# Mutating an antibody Fv against a HicB-like antitoxin domain

The surface covered by the binder comprised one face of a helix, where hydrophobic side chains lay among acidic ones, and the strand and loops beside it. It belonged to a HicB-like antitoxin domain-containing protein from Exiguobacterium. All structures and binding effects described here were predicted by computation, not measured.

Target sequence: MQKFKYYAVITPDLEDGGFLVRFPDLENVYTEGETLLESVKHAEEVLESMLEVMIDYNDEFSPPSPVSEITIAEGESLVAVEVNVTPKGTTGDFRR

Starting antibody Fv: VH: EVQLQESGPSLVKPSQTLSLTCSVTGDSIYSGFWSWIRKFPGNKLEYMGYILKSGLTLYHPSLKSRISITRDTSKNQHYLQLSSVTTEDTATYYCANKLFNYWGEGTLVTVSA VL: DIVLTQSPATLSVTPGDSVSLSCRASQSVGSHLHWYQQKSHESPRLLIKYASKLESGIPSRFSGSGSGTDFTLSINSVETEDFGMYFCQQPNTAHATFGGGTKLEIK

A model of the two together, with the target as the first chain:
Amino acid sequence: MQKFKYYAVITPDLEDGGFLVRFPDLENVYTEGETLLESVKHAEEVLESMLEVMIDYNDEFSPPSPVSEITIAEGESLVAVEVNVTPKGTTGDFRR
Amino acid sequence: EVQLQESGPSLVKPSQTLSLTCSVTGDSIYSGFWSWIRKFPGNKLEYMGYILKSGLTLYHPSLKSRISITRDTSKNQHYLQLSSVTTEDTATYYCANKLFNYWGEGTLVTVSA
Amino acid sequence: DIVLTQSPATLSVTPGDSVSLSCRASQSVGSHLHWYQQKSHESPRLLIKYASKLESGIPSRFSGSGSGTDFTLSINSVETEDFGMYFCQQPNTAHATFGGGTKLEIK
Repeated sequence: MQKFKYYAVITPDLEDGGFLVRFPDLENVYTEGETLLESVKHAEEVLESMLEVMIDYNDEFSPPSPVSEITIAEGESLVAVEVNVTPKGTTGDFRR
Repeated sequence: EVQLQESGPSLVKPSQTLSLTCSVTGDSIYSGFWSWIRKFPGNKLEYMGYILKSGLTLYHPSLKSRISITRDTSKNQHYLQLSSVTTEDTATYYCANKLFNYWGEGTLVTVSA
Repeated sequence: DIVLTQSPATLSVTPGDSVSLSCRASQSVGSHLHWYQQKSHESPRLLIKYASKLESGIPSRFSGSGSGTDFTLSINSVETEDFGMYFCQQPNTAHATFGGGTKLEIK
């Protein structure tokens, strides 16, 4: 089991309501939620799942940026998201 | 090895619901980030959306009002439903994993009066 | 939305020729650009991930280059099994975008 912590940016969806979620360091990781709190929960779920897939298939991914390097627009929220990932078919595997 | 296979009706009438099943063999659903993609006549590919092992979905905004992706982990299957279809929904439908290195064989669905 | 434009639409070549296929994005996608081959009546097959990383099992005559908005798939000495459609794809939005494809056909 490995711990990962990434910042998510949560943007209100002014057209359809709700919120859009992106990860500045993981450009292929997206989700949405109806409320801000739901969006944080969904951010945890999608981050865990995408990291699991990338680790299981030995893909590379960017390390998290410091918060000072992340730029957000007015109205956006920045949220730290921490997840635990246990890769399929591995047990305490730091050998990767 | 992971293998995916789409199944369902090849002909659907306008205004009906298109329903497809993706059957997954191997250990793929455990690492579960599964997608549906369609290929229109003229070779245009469209990403339709995904479902996670947790059940969380995300849909293409243009399909959001008509699409449903669900799963049954006990059967190792994912399902696509697309309601209120028109002839513009005629396409070959594929299921694939998120990295797109495992694709199903594809199934042609024709929407015709 | 990010638009991927592939050129040329069709490329006619003789086996043994070396070729380059272009994919241009309407906005920067960094290195998040994948290339797929699709032969007639087959599923798409991942060739290159992250612009330049060759997928396991893909022949070394395939290579990818580029970043930002301009990307190239190269095939050194085309073999008869290489004819078919080639698509680029960016996975960075909720509706991942595919290019319109390039058909590689025998002259």

Binder residues carry H: for the heavy chain or L: for the light chain, and target residues have no prefix. Numbering is sequential along each chain.

At the start, H:Phe33, H:Leu52 and H:Leu99 lay against the helix, while H:Leu58 and CDR-L3 covered the region around Tyr30. Binder lysines paired with Glu32, Glu52, Asp59 and Glu60. Each candidate was made from the running best and compared with it.

## Candidate 1: H:Leu58Ile/H:Leu99Val/L:Asn92Gly

Computed binding went down. H:Leu58 had spanned Tyr30, Thr31 and Glu32, but isoleucine reached only Thr31. In CDR-H3, the shorter valine kept Tyr57 and lost Val53, while glycine in CDR-L3 gave up a backbone hydrogen bond to Tyr30. Any of these losses could have contributed, and the starting design remained the running best.

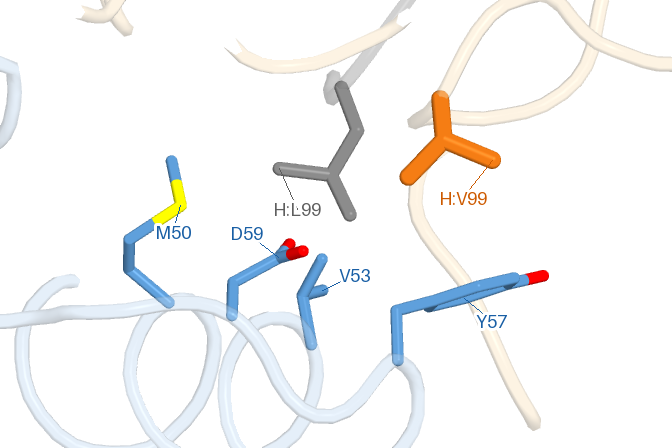
H:Leu99Val with target Met50, Val53, Tyr57 and Asp59; close-ups show old side chains in gray, new ones in orange and target residues in blue. The close-ups each come from a single predicted structure, whose polar contacts are dashed; the text goes by what most predictions agree on, which may be fewer bonds.

## Candidate 2: H:Leu52Ile

This mutation raised computed binding. Isoleucine touched the same helical residues as leucine: Glu45, Val46 and Ser49. Elsewhere in CDR-H2, packing against Glu45 passed from H:Leu56 to H:Ser54. Branching nearer the backbone may have improved the fit, although the contacts alone did not explain the gain. This became the running best.

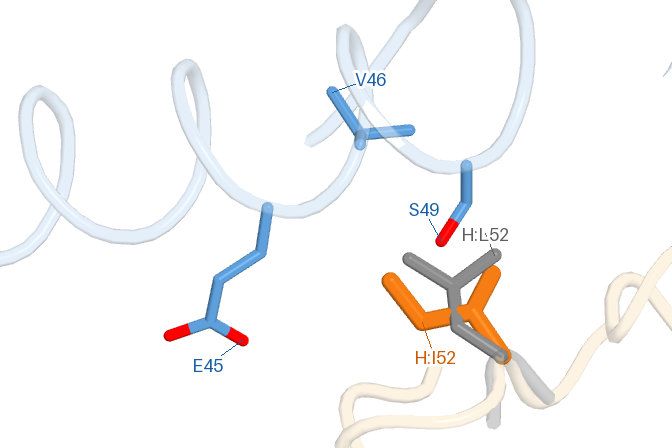
H:Leu52Ile beside target Glu45, Val46 and Ser49.

## Candidate 3: H:Tyr30Trp/H:Leu58Val/H:Leu99Tyr

Computed binding fell. Tyrosine at H:99 gained Met50 and a hydrogen bond to Asp59, but left Tyr57. Valine at H:58 retained only Thr31, as isoleucine had, suggesting that leucine's reach mattered there. The CDR-H1 tryptophan merely grazed Asp56. None of these mutations was kept.

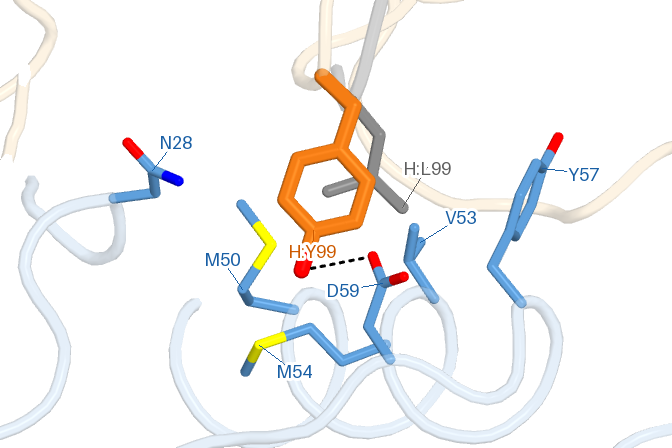
H:Leu99Tyr among target Asn28, Met50, Val53, Met54, Tyr57 and Asp59.

## Candidate 4: H:Leu58Lys/H:Asn101Phe/L:Thr93Leu

Computed binding went down sharply, and the binder shifted. Lysine at H:58 abandoned the Tyr30–Glu32 stretch, and the CDR-H3 phenylalanine made little contact. Leucine at L:93 did settle against Tyr30, but the H:Tyr50 hydrogen bond to that residue's backbone disappeared, as did the H:Lys64–Glu32 salt bridge and H:Lys98 packing on Met50. The candidate was discarded.

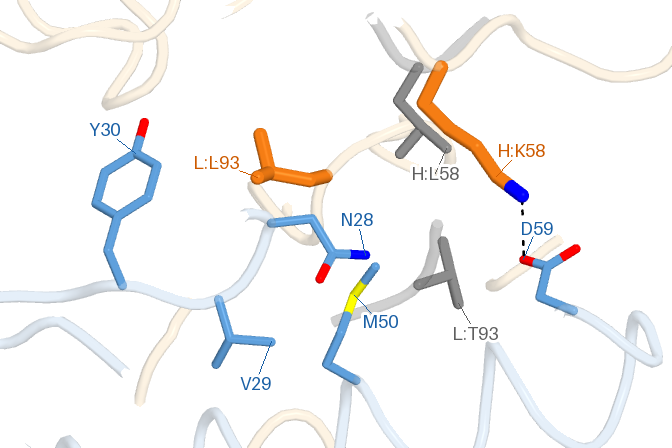
H:Leu58Lys/L:Thr93Leu with target Asn28, Val29, Tyr30, Met50 and Asp59, the old binder overlaid on the new pose.

## Candidate 5: L:Pro91Ala

Computed binding stayed about level. Proline had rested against Asn28; alanine touched Glu27 and formed a hydrogen bond between its backbone and that of Asn28. L:His34 gained a hydrogen bond to Glu27 as L:Asn92 lost one. These exchanges apparently balanced, and the running best kept its proline.

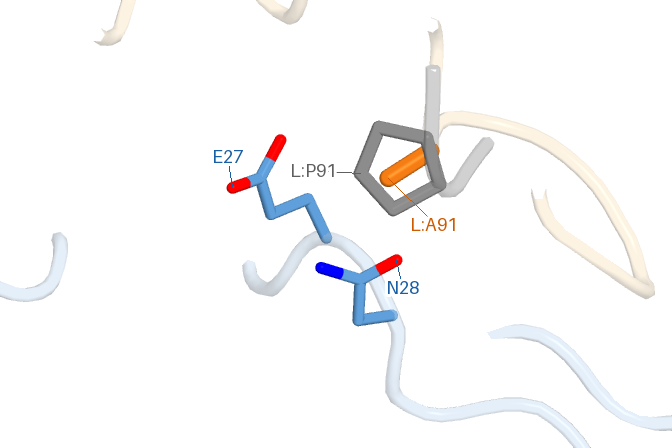
L:Pro91Ala next to target Glu27 and Asn28.

## Candidate 6: H:Leu99Lys

With this single change, computed binding declined. Lysine formed a salt bridge with Asp59 but surrendered leucine's contacts with Val53, Met54 and Tyr57. An ion pair must pay for displacing water, and this one probably could not replace the hydrophobic packing. Leucine was retained.

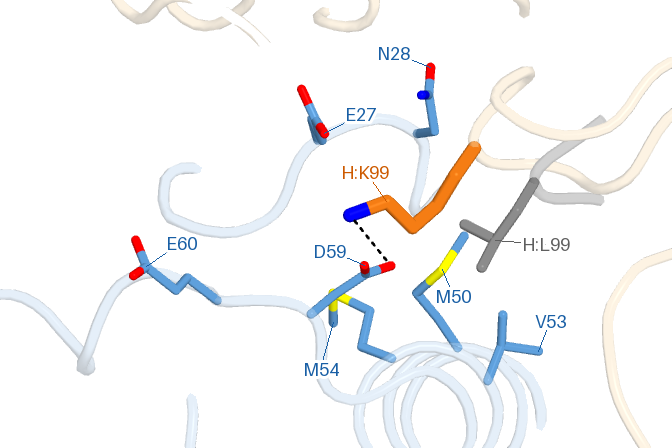
H:Leu99Lys with target Glu27, Asn28, Met50, Val53, Met54, Asp59 and Glu60.

## Candidate 7: H:Ile52Arg/L:Lys49Leu

Computed binding dropped steeply, and no reliable pose emerged. Arginine replaced a compact side chain that had fitted against the helix, while leucine removed the framework charge that had paired with Asp59. Either could have been disruptive, but the new contacts were unknown. Neither mutation went forward.

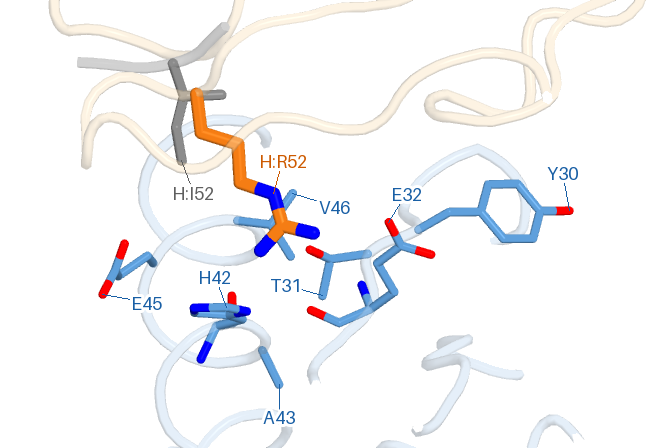
H:Ile52Arg overlaid on the earlier design's pose, with target Tyr30, Thr31, Glu32, His42, Ala43, Glu45 and Val46.

## Candidate 8: H:Ser54Asp/L:Pro91Ile/L:Ala94Gly

A large fall in computed binding followed. H:Ser54 had hydrogen-bonded to Glu45, whereas aspartate placed a negative charge close to it, a plausible source of repulsion. The L:Lys49–Asp59 salt bridge was also lost. Isoleucine at L:91 still touched Asn28, and glycine, like alanine, only brushed Tyr30. The running best was unchanged.

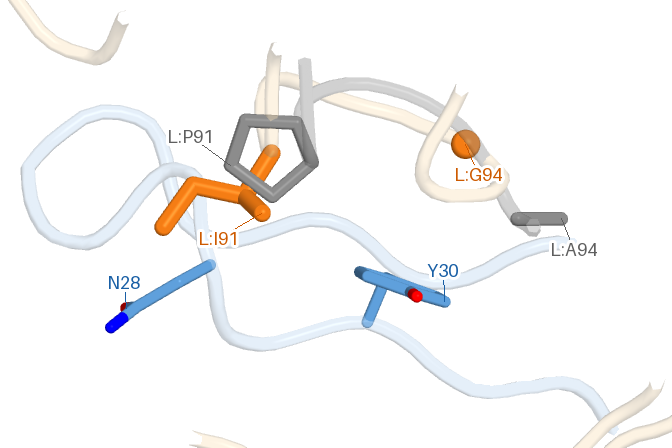
L:Pro91Ile/L:Ala94Gly near target Asn28 and Tyr30.

## Candidate 9: H:Ile52Ser

Computed binding went far down. Where isoleucine had covered Glu45, Val46 and Ser49, the small, polar serine scarcely reached Ser49, and the binder moved. Because this mutation stood alone, it strongly suggested a need for hydrophobic bulk at H:52. Isoleucine stayed.

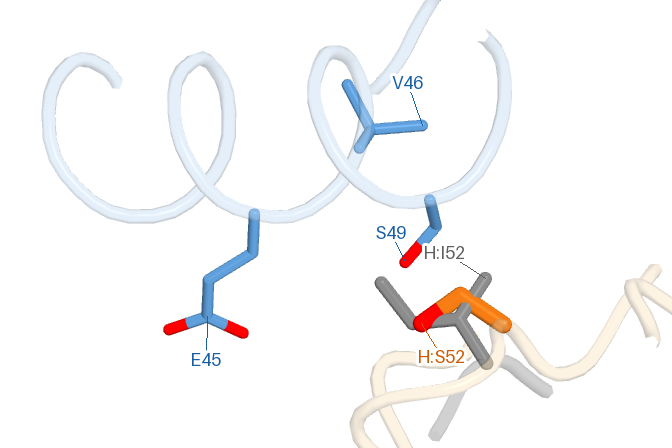
H:Ile52Ser facing target Glu45, Val46 and Ser49.

## Candidate 10: H:Tyr30Trp/H:Ser54Arg/H:Lys98Leu

Together these lowered computed binding. Tryptophan reached Val53 and Tyr57, arginine exchanged serine's Glu45 hydrogen bond for a salt bridge with Glu48, and leucine added Asn28 to the existing Met50 contact. However, L:His32 and L:Asn92 both lost Glu27. Those distant losses may have outweighed the local gains, and the candidate was set aside.

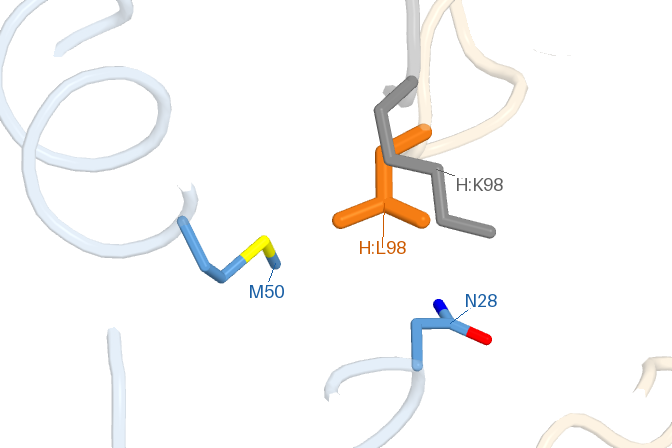
H:Lys98Leu with target Asn28 and Met50.

## Candidate 11: H:Ser54Asp/H:Leu58Tyr/L:Thr93Val

Computed binding was essentially unchanged, although the binder adopted a different pose. Tyrosine at H:58 lay against Asn28 instead of the Tyr30–Glu32 stretch, and valine at L:93 moved from near Tyr30 to Ser49 and Met50. Aspartate at H:54 had no stable partner, so any repulsion from Glu45 was presumably avoided. The running best was retained.

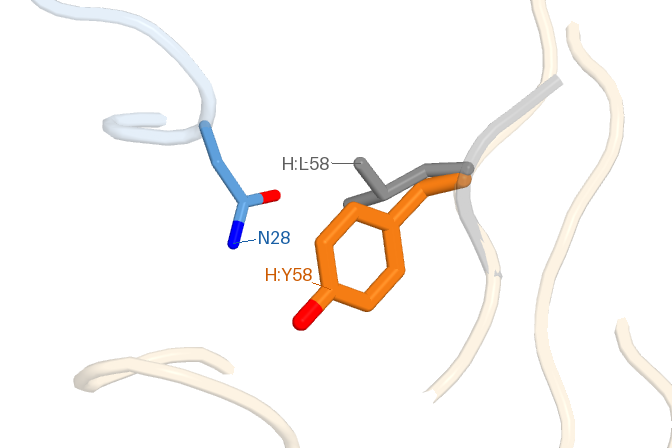
H:Leu58Tyr beside target Asn28, the old binder overlaid on the new pose.

## Candidate 12: H:Phe33Ile/H:Leu56Gly

Computed binding fell heavily, leaving no dependable pose. The CDR-H1 phenylalanine had covered Val46, Ser49 and Met50, and H:Leu56 had leaned on His42. Shrinking both probably removed too much support along the helix, though their separate effects were unresolved. Both original residues were kept.

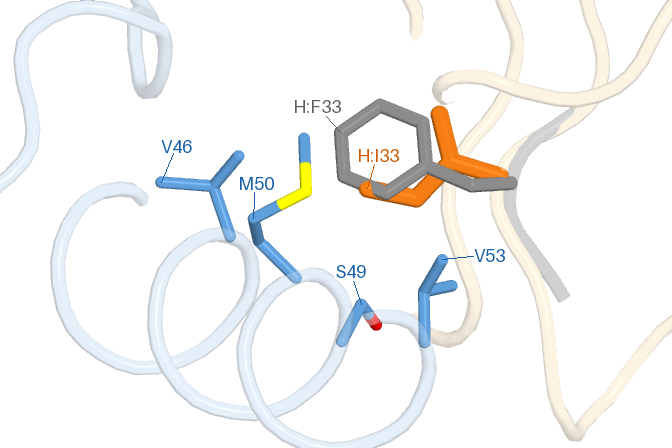
H:Phe33Ile overlaid on the earlier design's pose, with target Val46, Ser49, Met50 and Val53.

## Candidate 13: L:Pro91Leu/L:Ala96Ser

Computed binding went up. Leucine preserved proline's packing against Asn28, and neither residue at L:96 made steady contact with the target. The main gain appeared in the heavy chain, where H:Lys98 now packed against Asn28 and hydrogen-bonded to it, although L:Asn92 lost its bond to Glu27. The pair may have helped CDR-L3 and CDR-H3 settle around Asn28, and both entered the running best.

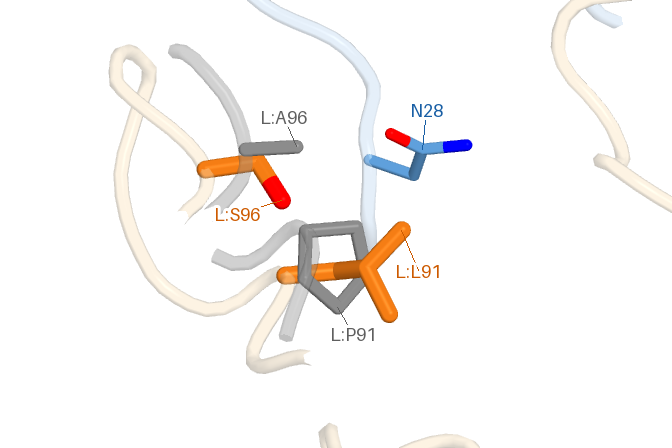
L:Pro91Leu/L:Ala96Ser with target Asn28.

## Candidate 14: H:Tyr30Asp/H:Leu56Met/H:Asn101Asp

The result was a steep decline in computed binding. Methionine extended the His42 contact to Thr31 and Val46, and aspartate at H:101 met Tyr57 and formed a salt bridge with Arg95. Yet H:30 lost its contact with Phe94, the pose shifted, and the hydrogen bonds from H:Lys98 to Asn28 broke. The new contacts apparently did not compensate, and the mutations were dropped.

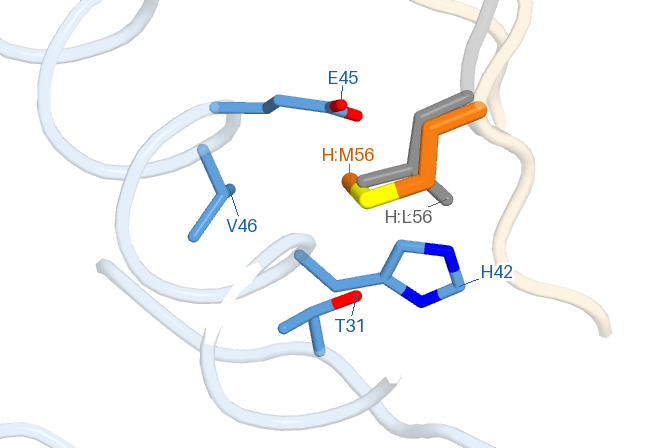
H:Leu56Met among target Thr31, His42, Glu45 and Val46.

## Candidate 15: H:Leu58Ile/L:Tyr50Trp/L:Ala94Trp

Computed binding decreased greatly. Tryptophan at L:94 extended beyond alanine's Tyr30 contact to Leu20 and Glu32, and the CDR-L2 tryptophan added Asn28 to Glu27. Meanwhile H:58 lost Tyr30, the binder shifted, and the H:Lys98–Asn28 and L:Asn92–Tyr30 hydrogen bonds were disrupted. The bulky rings may have displaced the binder, but no single cause was isolated. The running best stood.

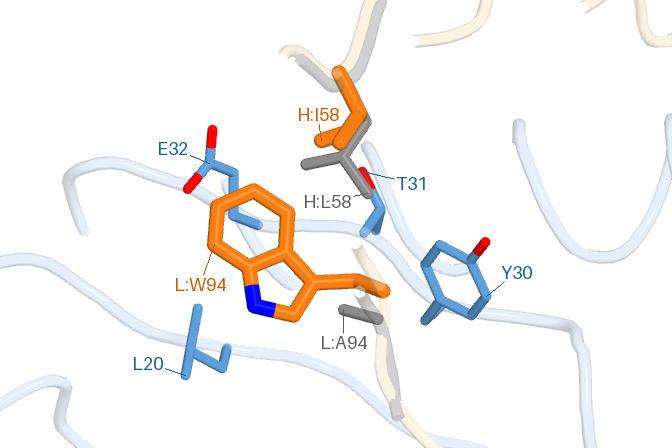
H:Leu58Ile/L:Ala94Trp with target Leu20, Tyr30, Thr31 and Glu32.

## Candidate 16: H:Lys53Asp/L:Thr93Ser/L:Ala94Met

Computed binding rose. Methionine spread across Leu20, Tyr30, Thr31 and Glu32, its flexible chain perhaps fitting more easily than tryptophan. Serine at L:93 made a backbone hydrogen bond to Tyr30, which threonine had only skimmed, and H:Tyr30 gained contact with Lys88. Aspartate at H:53 forfeited salt bridges with Glu48 and Glu52, so these were dispensable in this combination. All three mutations were carried forward, though their individual contributions remained unknown.

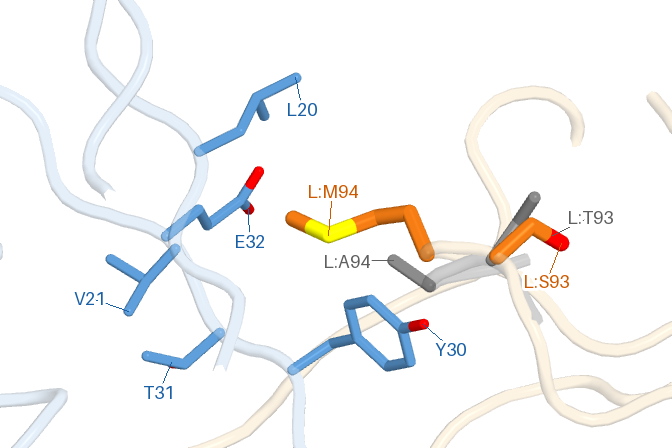
L:Ala94Met/L:Thr93Ser with target Leu20, Val21, Tyr30, Thr31 and Glu32.

## The final design

Candidate 16 was the best overall, carrying H:Leu52Ile/H:Lys53Asp/L:Pro91Leu/L:Thr93Ser/L:Ala94Met/L:Ala96Ser. Its computed binding was far above that of the starting design, and its interface was predicted with confidence.

Final antibody Fv: VH: EVQLQESGPSLVKPSQTLSLTCSVTGDSIYSGFWSWIRKFPGNKLEYMGYIIDSGLTLYHPSLKSRISITRDTSKNQHYLQLSSVTTEDTATYYCANKLFNYWGEGTLVTVSA VL: DIVLTQSPATLSVTPGDSVSLSCRASQSVGSHLHWYQQKSHESPRLLIKYASKLESGIPSRFSGSGSGTDFTLSINSVETEDFGMYFCQQLNSMHSTFGGGTKLEIK

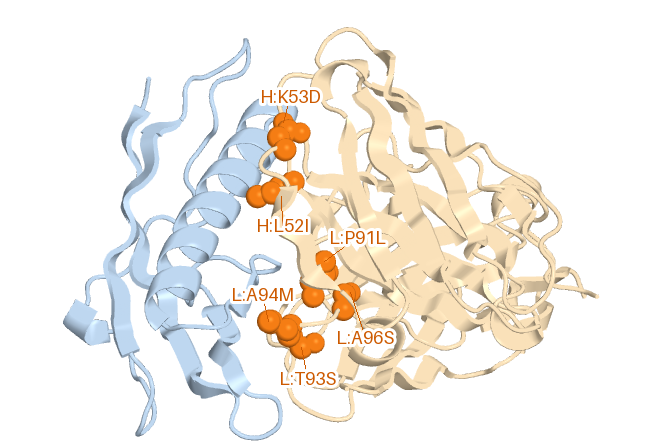
The final complex, with the target in pale blue, the binder in pale orange and side chains that differ from the start as orange spheres.

## What this target wants from a binder

Along the helix, the predictions favored hydrophobic coverage: isoleucine at H:52 against Glu45 and Ser49, and leucine at H:99 against Val53, Met54 and Tyr57. Single mutations supported both choices. Less direct evidence favored keeping H:Phe33 over Val46 and Met50, and H:Leu56 on His42.

Around the strand and loop, the favored arrangement combined H:Leu58 and L:Met94 over Tyr30–Glu32 with L:Leu91 and H:Lys98 at Asn28. H:Tyr50, L:Asn92 and L:Ser93 supplied hydrogen bonds to Tyr30. At the edges, the best design retained H:Ser54 beside Glu45, and H:Lys64, L:Lys49 and L:Lys53 opposite Glu32, Asp59 and Glu60, respectively.

The predictions disfavored a small polar residue at H:52 and trading hydrophobic packing for a salt bridge at H:99. More tentatively, they argued against isoleucine or valine at H:58, a negative charge held close to Glu45, and bulky additions that gained local contacts at the expense of those around Glu27, Asn28 and Tyr30.